The binder covered a largely helical surface of an FH2 domain-containing protein from Heteroderinae. Much of that surface was hydrophobic, rich in isoleucine and phenylalanine, with charged side chains and proline-containing loops completing the site. The binder itself was a helical minibinder of 93 residues.

Target sequence: MDHARCPYVEPKAPLPSYIKAALPNDVTAKIQQIQMDSNLNSEQKMERIDSIICDLPDTVIDQIPDPPRLAQLPAEVKQRVKQIERQHGKSFGTKFHEIMKYVDTLPDDTKSAAKGIFQ

Starting binder sequence: SRRRREARARYAQAMARFLLARSPLRAAVFINMILDEAEDDDDDSEDGRRQRRLAREAHRLFQAMQYDPELEPRRRPEFFRLLDEALEAGARR

Backbone model:
């Protein structure tokens, strides 16, 4: 029997605790509301959520630890990539292209390390 | 159409790789959304069951490995395999 999504569908998986600990409660609630909005497709959801993340203060973003792979890169590389990532009004695909263009400008050893991480 | 669904799956596969290495918050949200789509109906076809099973496995592995410096490099290939196969099964539905 094919069921439409009904009001008794189980709650969506919670954000990981390390993410929730870094975010203000109202931001977490906003993200969850978007995730649960049945009028939005996945791309629309990510666009809305990207806008919220881009508006977060640096003091909030800086509390989210770098994954181990990203932590390997020089600080100036990480800061430039974060800068590209925080731009408003650009798709994820555009940001990825800009990051890889930036990576192509790096010295060969740093370039190889970054390509191994981001590709 | 199936062609458009396959293109969306390829986009999602690439986006997951981009986000996992770069943006842990966006990665967590994106992986949760992939799981939600897999759970969004109770399609009992082989591809539907496969999609849900693989998405659940990928989601669990993601949460266990993302900040574990020993586990993440060892299990990352398996995570992407599970995620890629879940997305491909979803595109075939």
């Amino acid at each position: 029997m094919d069921h439409a999504r009904c009001p008794y569908v189980e709650p969506k998986a919670p954000l990981p605790s390390y993410i929730k600990a870094a975010l203000p409660n109202d931001v977490t609630a906003k993200i969850q509301q978007i995730q649960m909005d049945s009028n939005l497709n996945s791309e629309q959801k990510m666009e809305r959520i990207d806008s919220i993340i881009c508006d977060l203060p640096d003091t909030v973003i800086d509390q989210i630890p770098d994954p181990p792979r990203l932590a390997q890169l020089p600080a100036e590389v990480k800061q430039r990539v974060k800068q590209i990532e925080r731009q408003h009004g650009k798709s994820f695909g555009t940001k990825f292209h800009e990051i890889m263009k930036y990576v192509d400008t790096l010295p060969d050893d740093t370039k190889s390390a970054a390509k191994g991480i981001f590709q | 159409s199936r062609r458009r669904r396959e293109a969306r799956a390829r986009y999602a596969q690439a986006m997951a790789r981009f986000l996992l290495a770069r943006s842990p918050l966006r990665a967590a949200v994106f992986i949760n959304m992939i799981l939600d789509e897999a759970e969004d109906d109770d399609d009992d076809s082989e591809d539907g069951r496969r999609q849900r099973r693989l998405a659940r496995e990928a989601h669990r592995l993601f949460q266990a490995m993302q900040y574990d410096p020993e586990l993440e490099p060892r299990r990352r290939p398996e995570f992407f395999r599970l995620l890629d196969e879940a997305l491909e099964a979803g595109a075939r539905r």

Every structure here was computed, and every verdict on binding was a prediction drawn from the modelled interface rather than a measurement. Below, target residues are marked as such, and all others belong to the binder.

## Trial 1: position 76

The substitution p.Arg76Val replaced a helix 4 arginine that lay against target Arg69 despite their like charges. Predicted affinity fell relative to the start, which remained the working design. Valine only grazed Arg69, so the lost packing may have outweighed any relief from repulsion.

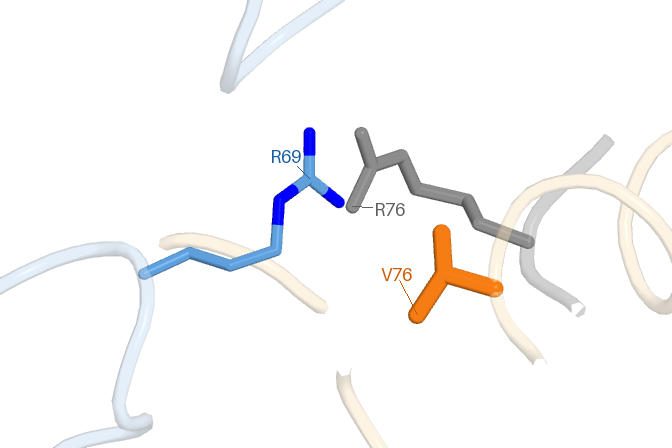
The p.Arg76Val site beside target Arg69, with the old side chain in gray, the new one in orange and the target in blue. Each close-up shows one of several predicted models, with close polar atoms joined by dashes; the description keeps to bonds found in a majority of the models.

## Trial 2: positions 20, 25 and 72

This trial combined p.Leu20Ile, p.Leu25Pro and p.Glu72Arg. Leu25, in helix 2, sat among target Ile19, Leu23, Ile53 and Ile64, while Leu20 brushed target Pro67 and Glu72 had no regular partner. The variant was far less likely to bind, by the model, and could not be placed reliably. Proline was the main suspect, since it can distort a helix and lacks leucine's reach.

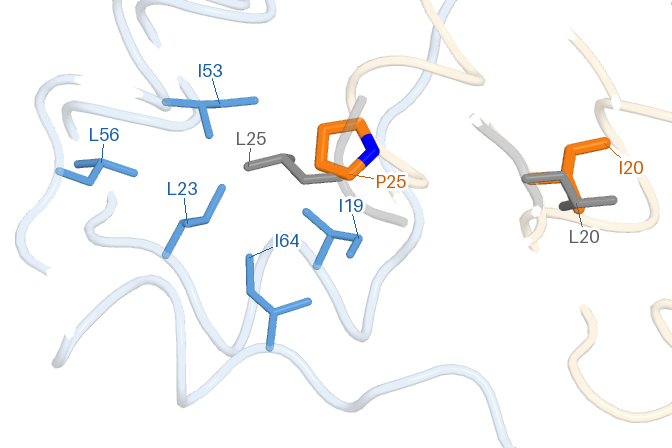
The p.Leu25Pro and p.Leu20Ile sites, with target Ile19, Leu23, Ile53 and Ile64.

## Trial 3: positions 25, 30 and 66

Here p.Leu25Glu came with p.Phe30Ile and p.Gln66Leu. Leu25 occupied its hydrophobic cluster, Phe30 rested on target Met46, and Gln66 skimmed target Tyr18. The set was predicted to bind much worse. No dependable complex emerged, plausibly because burying a carboxylate among aliphatic side chains is costly, though the other substitutions may have contributed.

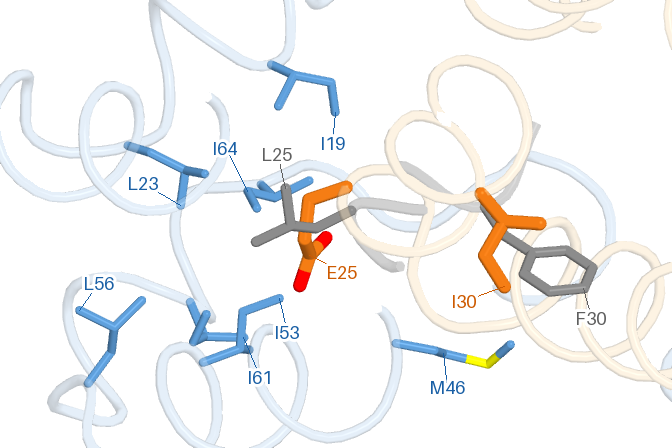
The p.Leu25Glu and p.Phe30Ile sites, with target Ile19, Leu23, Met46 and Ile53.

## Trial 4: positions 21 and 67

The pair p.Ala21Ile and p.Tyr67Ile altered a helix 1 alanine tucked against target Ile117 and Phe118 and a helix 3 tyrosine touching target Tyr18. It came out far behind in the prediction, with no settled binding mode. A branched side chain may have been too large for the alanine's space, but that effect was not isolated.

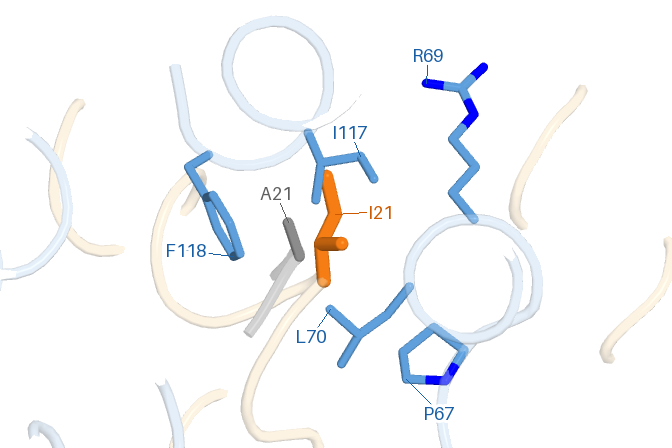
The p.Ala21Ile site, with target Leu70, Ile117 and Phe118.

## Trial 5: positions 18, 33 and 76

Next came p.Phe18Leu, p.Met33Ile and p.Arg76Tyr. Phe18 had contacted target Phe96 and Ile99; Met33, target Ser42, Lys45 and Met46; and Arg76, target Arg69. The result was expected to be a weaker binder. Leu18 kept its partners and added target Phe118, Ile33 lost target Met46, and Tyr76 still met target Arg69. Losing the aromatic ring at 18 was one possible cause, though the contacts singled out none.

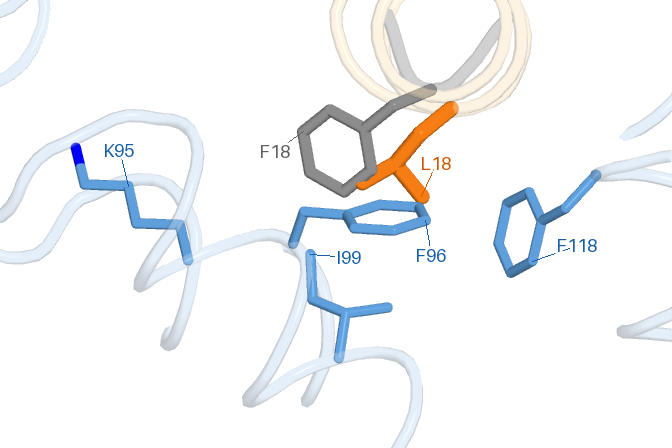
The p.Phe18Leu site, with target Phe96, Ile99 and Phe118.

## Trial 6: positions 15, 22 and 76

This variant carried p.Met15Ser, p.Arg22Trp and p.Arg76Asp. Met15 had touched target Phe92, and Arg76 target Arg69. Arg22 had stretched across target Leu70, Val81 and Phe118 and formed a salt bridge with target Glu85. Predicted affinity dropped. Trp22 lay against target Glu85, Phe92, Lys95 and Ile99, while Ser15 and Asp76 held no lasting contact. The tryptophan's new packing apparently did not offset what was lost.

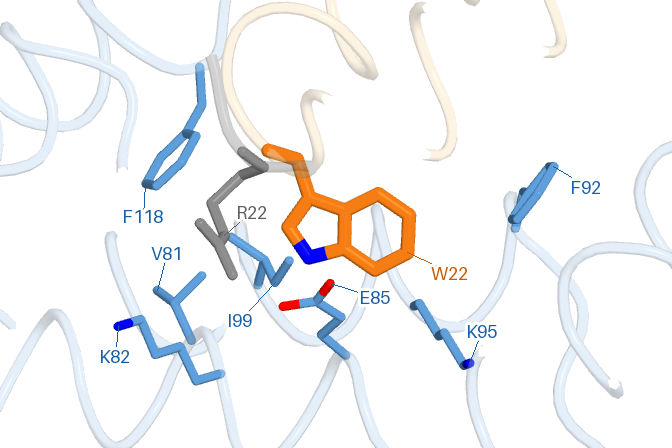
The p.Arg22Trp site, with target Glu85, Phe92, Lys95 and Ile99.

## Trial 7: positions 8, 25 and 36

The substitutions were p.Arg8Met, p.Leu25Tyr and p.Asp36Asn. Arg8 had no consistent partner, Leu25 filled the aliphatic cluster, and Asp36 formed a salt bridge with target Lys12. The model rated binding much less likely and found no trustworthy placement. Tyrosine may have overfilled the cluster, and asparagine could not preserve the charge pair.

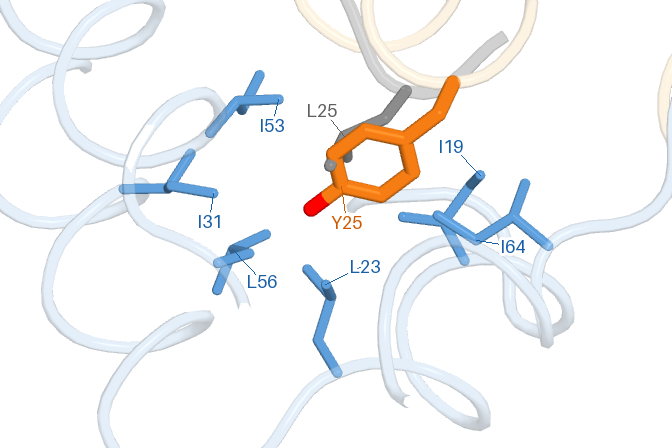
The p.Leu25Tyr site, with the variant laid onto the earlier design's pose beside target Ile19, Leu23, Ile53 and Ile64.

## Trial 8: positions 18 and 32

Two aspartates entered through p.Phe18Asp and p.Asn32Asp. Phe18 had leaned on target Phe96 and Ile99, and Asn32 had hydrogen-bonded to the backbone of target Ala13. The pair was predicted to bind worse. Asp18 retained only Phe96, and Asp32 touched Ala13 without the bond. Either could explain the result, as aspartate suits a greasy patch poorly and lacks asparagine's donor group.

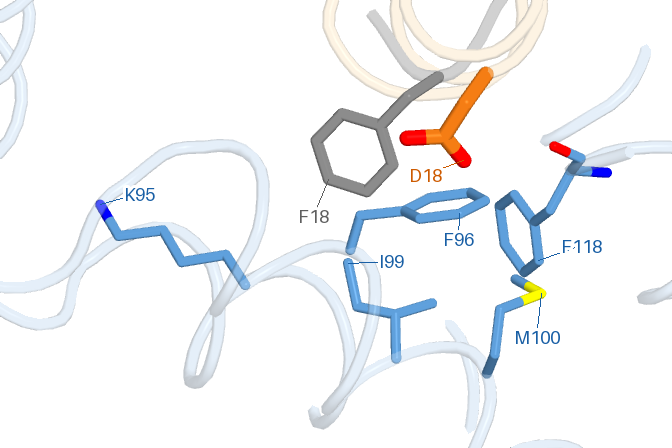
The p.Phe18Asp site, with target Phe96, Ile99, Met100 and Phe118.

## Trial 9: position 33

On its own, p.Met33Ile changed the helix 2 residue lying against target Ser42, Lys45 and Met46. Predicted affinity rose sharply, and this became the working design. Isoleucine kept the same neighbours, while Glu37 lost a hydrogen bond to target Ser42, so the contacts did not explain the gain. Perhaps the stiffer side chain gave up less freedom on binding. In hindsight, the setback in trial 5 probably involved its companions.

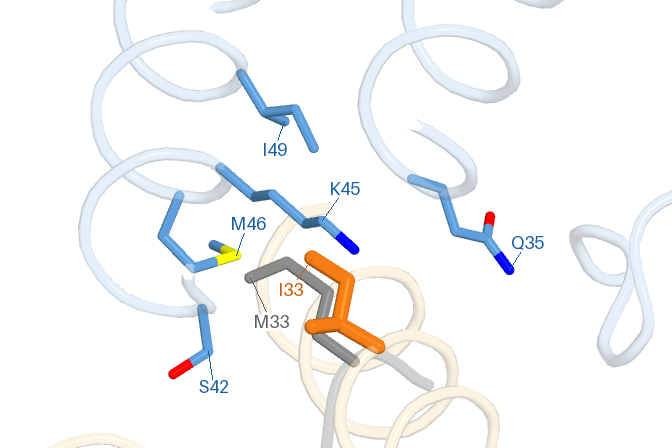
The p.Met33Ile site, with target Ser42, Lys45 and Met46.

## Trial 10: position 29

With p.Val29Leu, a helix 2 side chain touching target Ile31 and Ile49 grew by one carbon. Predicted affinity was essentially unchanged, and valine stayed. Leucine held only Ile31, Pro69 reached target Pro68, and Arg22 lost its salt bridge, changes that may have roughly cancelled.

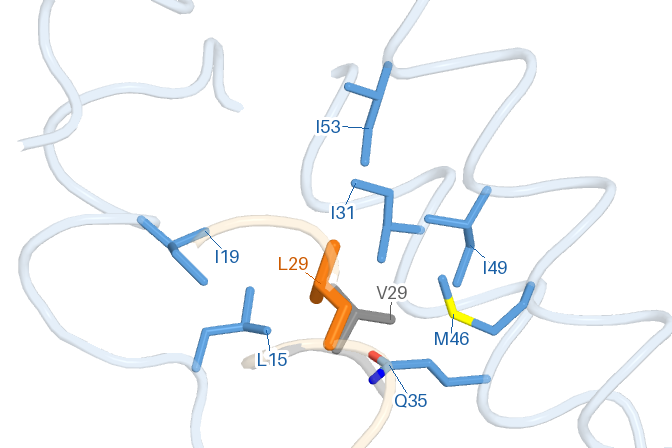
The p.Val29Leu site, with target Ile31, Gln35 and Ile49.

## Trial 11: positions 20 and 67

This trial paired p.Leu20Tyr with p.Tyr67Glu. Leu20 had only skirted target Pro67 and Arg69, whereas Tyr67 lay against target Tyr18 and Pro65 and hydrogen-bonded to the latter's backbone. The variant came out ahead in the prediction, and both substitutions were carried forward. Glu67 hydrogen-bonded to the side chain and backbone of target Ser17, His59 reached target Ala13, and Tyr20 stayed peripheral. A carboxylate is a good acceptor for hydroxyl and amide groups, making Glu67 the likelier contributor, though it was not tested alone.

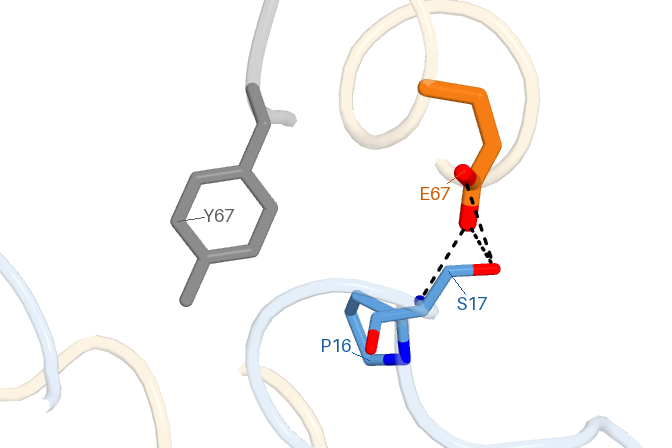
The p.Tyr67Glu site, with the old binder laid onto the new pose beside target Pro16 and Ser17.

## Trial 12: positions 24 and 26

Both p.Pro24Phe and p.Arg26Phe lay near the start of helix 2. Pro24 had touched target Ile64 and Pro67, while Arg26 ran along target Met46, Ile53 and Phe92 and paired with target Asp50. The model made this variant less likely to bind. Phe24 shifted to target Pro67 and Pro68, and Phe26 met target Met46, Ile49, Asp50 and Ile53. Covering Asp50 without balancing its charge was a plausible cost.

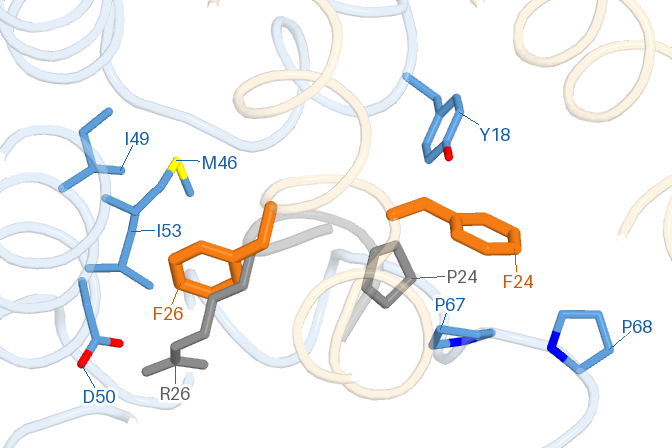
The p.Arg26Phe and p.Pro24Phe sites, with target Asp50, Ile53, Pro67 and Pro68.

## Trial 13: positions 17 and 32

Here p.Arg17Ser accompanied p.Asn32Thr. Arg17 had rested on target Gln119, and Asn32 had hydrogen-bonded to the backbone of target Ala13 and Pro14. A far weaker binder was predicted, and its position on the target was unresolved. Threonine may have been too short to secure that loop, and serine too short to reach Gln119.

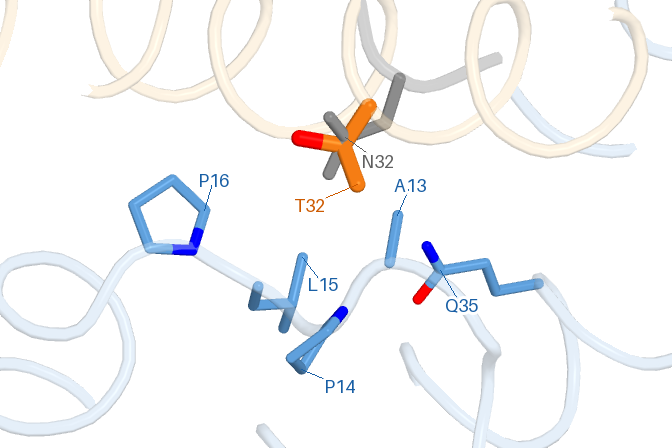
The p.Asn32Thr site, with target Ala13, Pro14 and Pro16.

## Trial 14: positions 7, 14 and 66

The set comprised p.Ala7Arg, p.Ala14Pro and p.Gln66Leu. Ala7 had no stable contact, Ala14 touched target Phe96, and Gln66 touched target Pro16. It fell behind the working design in the prediction. The new residues kept that contact pattern, but Asp40 lost its salt bridge to target Lys12, and Glu67 its bond to the backbone of target Ser17. Proline within helix 1 may have disturbed the fit.

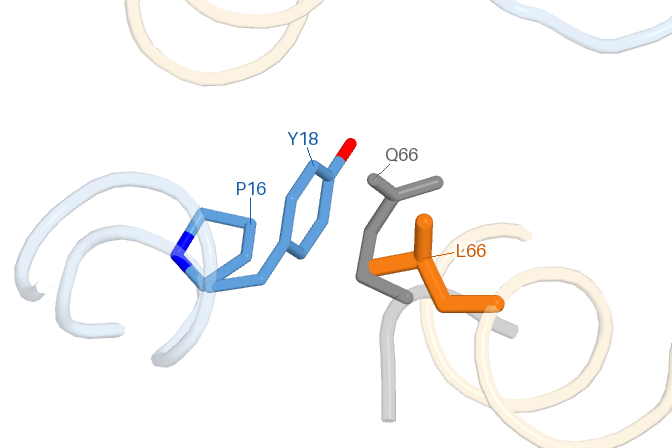
The p.Gln66Leu site, with target Pro16 and Tyr18.

## Trial 15: positions 15, 76 and 78

This trial joined p.Met15Arg, p.Arg76Ala and p.Glu78Ile. Met15 had nestled against target Phe92 and Phe96, Arg76 was near target Arg69, and Glu78 had no regular partner. Predicted affinity fell steeply. Arg15 bridged to target Glu43 and touched target Met46 and Phe92 but left Phe96, while Ala76 and Ile78 engaged nothing consistently. Phe18 also lost its backbone hydrogen bond with target Phe118. A charge on this aromatic patch may have cost more than the salt bridge returned.

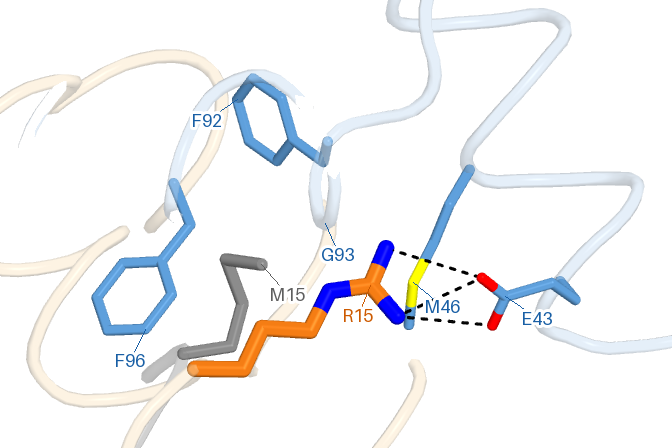
The p.Met15Arg site, with target Glu43, Met46, Phe92 and Phe96.

## Trial 16: positions 26 and 32

The substitutions p.Arg26Phe and p.Asn32Ser replaced the arginine paired with target Asp50 and the asparagine bonded to target Ala13 and Pro14. The variant was predicted to bind far worse. Phe26 lay against target Asp50, Ile53 and Phe92, and Ser32 against target Ala13, but the salt bridge and those hydrogen bonds were gone. Packing alone seemed a poor replacement for them.

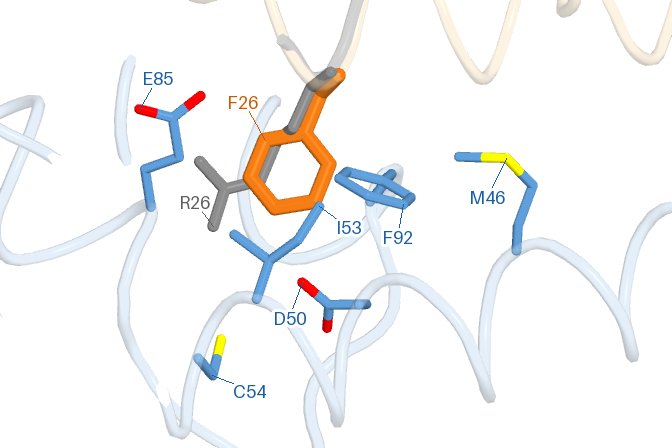
The p.Arg26Phe site, with target Asp50, Ile53 and Phe92.

## Trial 17: positions 12, 20 and 22

This variant combined p.Ala12Leu, p.Tyr20Leu and p.Arg22Ala. Ala12 had no persistent contact, Tyr20 grazed target Pro67, and Arg22 spanned target Leu70, Val81 and Phe118 while pairing with target Glu85. It was expected to be a stronger binder and became the working design.

Ala22 kept Leu70 and Phe118, while Leu12 and Leu20 made little or no contact. Ser23 now hydrogen-bonded to target Glu85, Phe18 reached target Val81, and Met15 reached target Met46, although Asn32 lost its hydrogen bonds to the target backbone. Removing the long arginine may have let helix 1 settle closer, but no substitution could be credited alone.

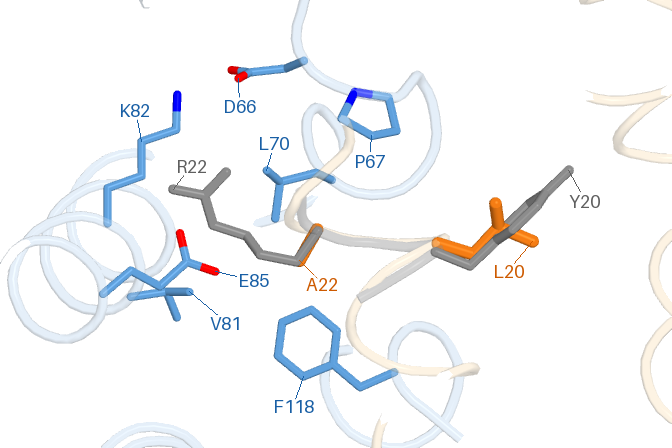
The p.Arg22Ala and p.Tyr20Leu sites, with target Pro67, Leu70, Glu85 and Phe118.

## Trial 18: position 36

The substitution p.Asp36Tyr replaced a helix 2 aspartate resting on target Lys12. The prediction stayed about level, so aspartate was retained. Tyrosine touched target Lys12 and Ala13, suggesting that extra packing on this loop added little.

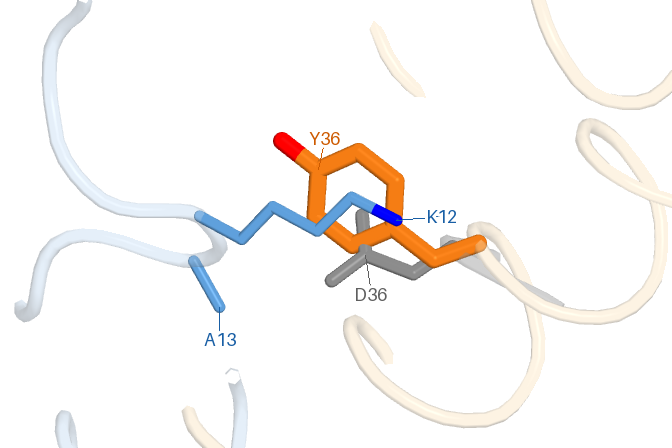
The p.Asp36Tyr site, with target Lys12 and Ala13.

## The overall best design

The design from trial 17 ranked highest and was predicted to bind far better than the start, with a confidently modelled interface. It carried p.Ala12Leu, p.Arg22Ala, p.Met33Ile and p.Tyr67Glu, position 20 having returned to leucine.

Final binder sequence: SRRRREARARYLQAMARFLLAASPLRAAVFINIILDEAEDDDDDSEDGRRQRRLAREAHRLFQAMQEDPELEPRRRPEFFRLLDEALEAGARR

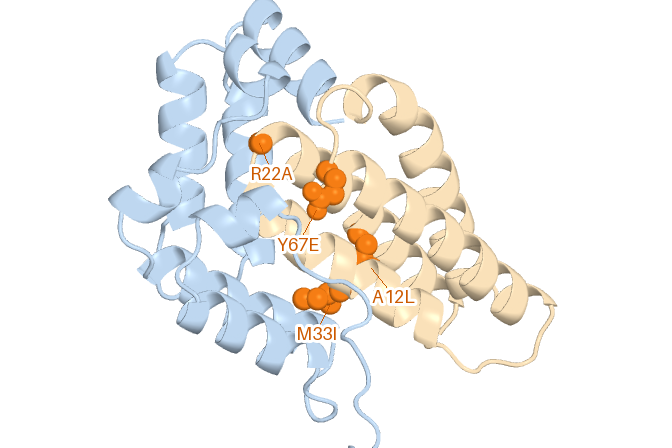
The whole final complex, with the target in pale blue, the binder in pale orange and side chains that differ from the start as orange spheres.

## What this target wanted

The predictions favored a hydrophobic face built from helices 1 and 2. Met15 and Phe18 covered the patch around target Phe92, Phe96 and Phe118, with small alanines at 21 and 22 alongside. Leu25 filled the aliphatic cluster, and isoleucine at 33, against target Met46, gave the only gain traced to a single substitution. Around that core, the favored polar partners were Arg26 for target Asp50, Glu67 for target Ser17 and Ser23 for target Glu85. Asn32 and Arg76 were best left alone, although the hydrogen bonds of Asn32 appeared dispensable.

The predictions disfavored variants with charge at 15, 18 or 25, extra bulk at 21 or 25, proline at 14 or 25, or phenylalanine at 26. Those warnings all came from combined substitutions, and the most consistent concerned Leu25: every variant that replaced it was predicted to bind far worse.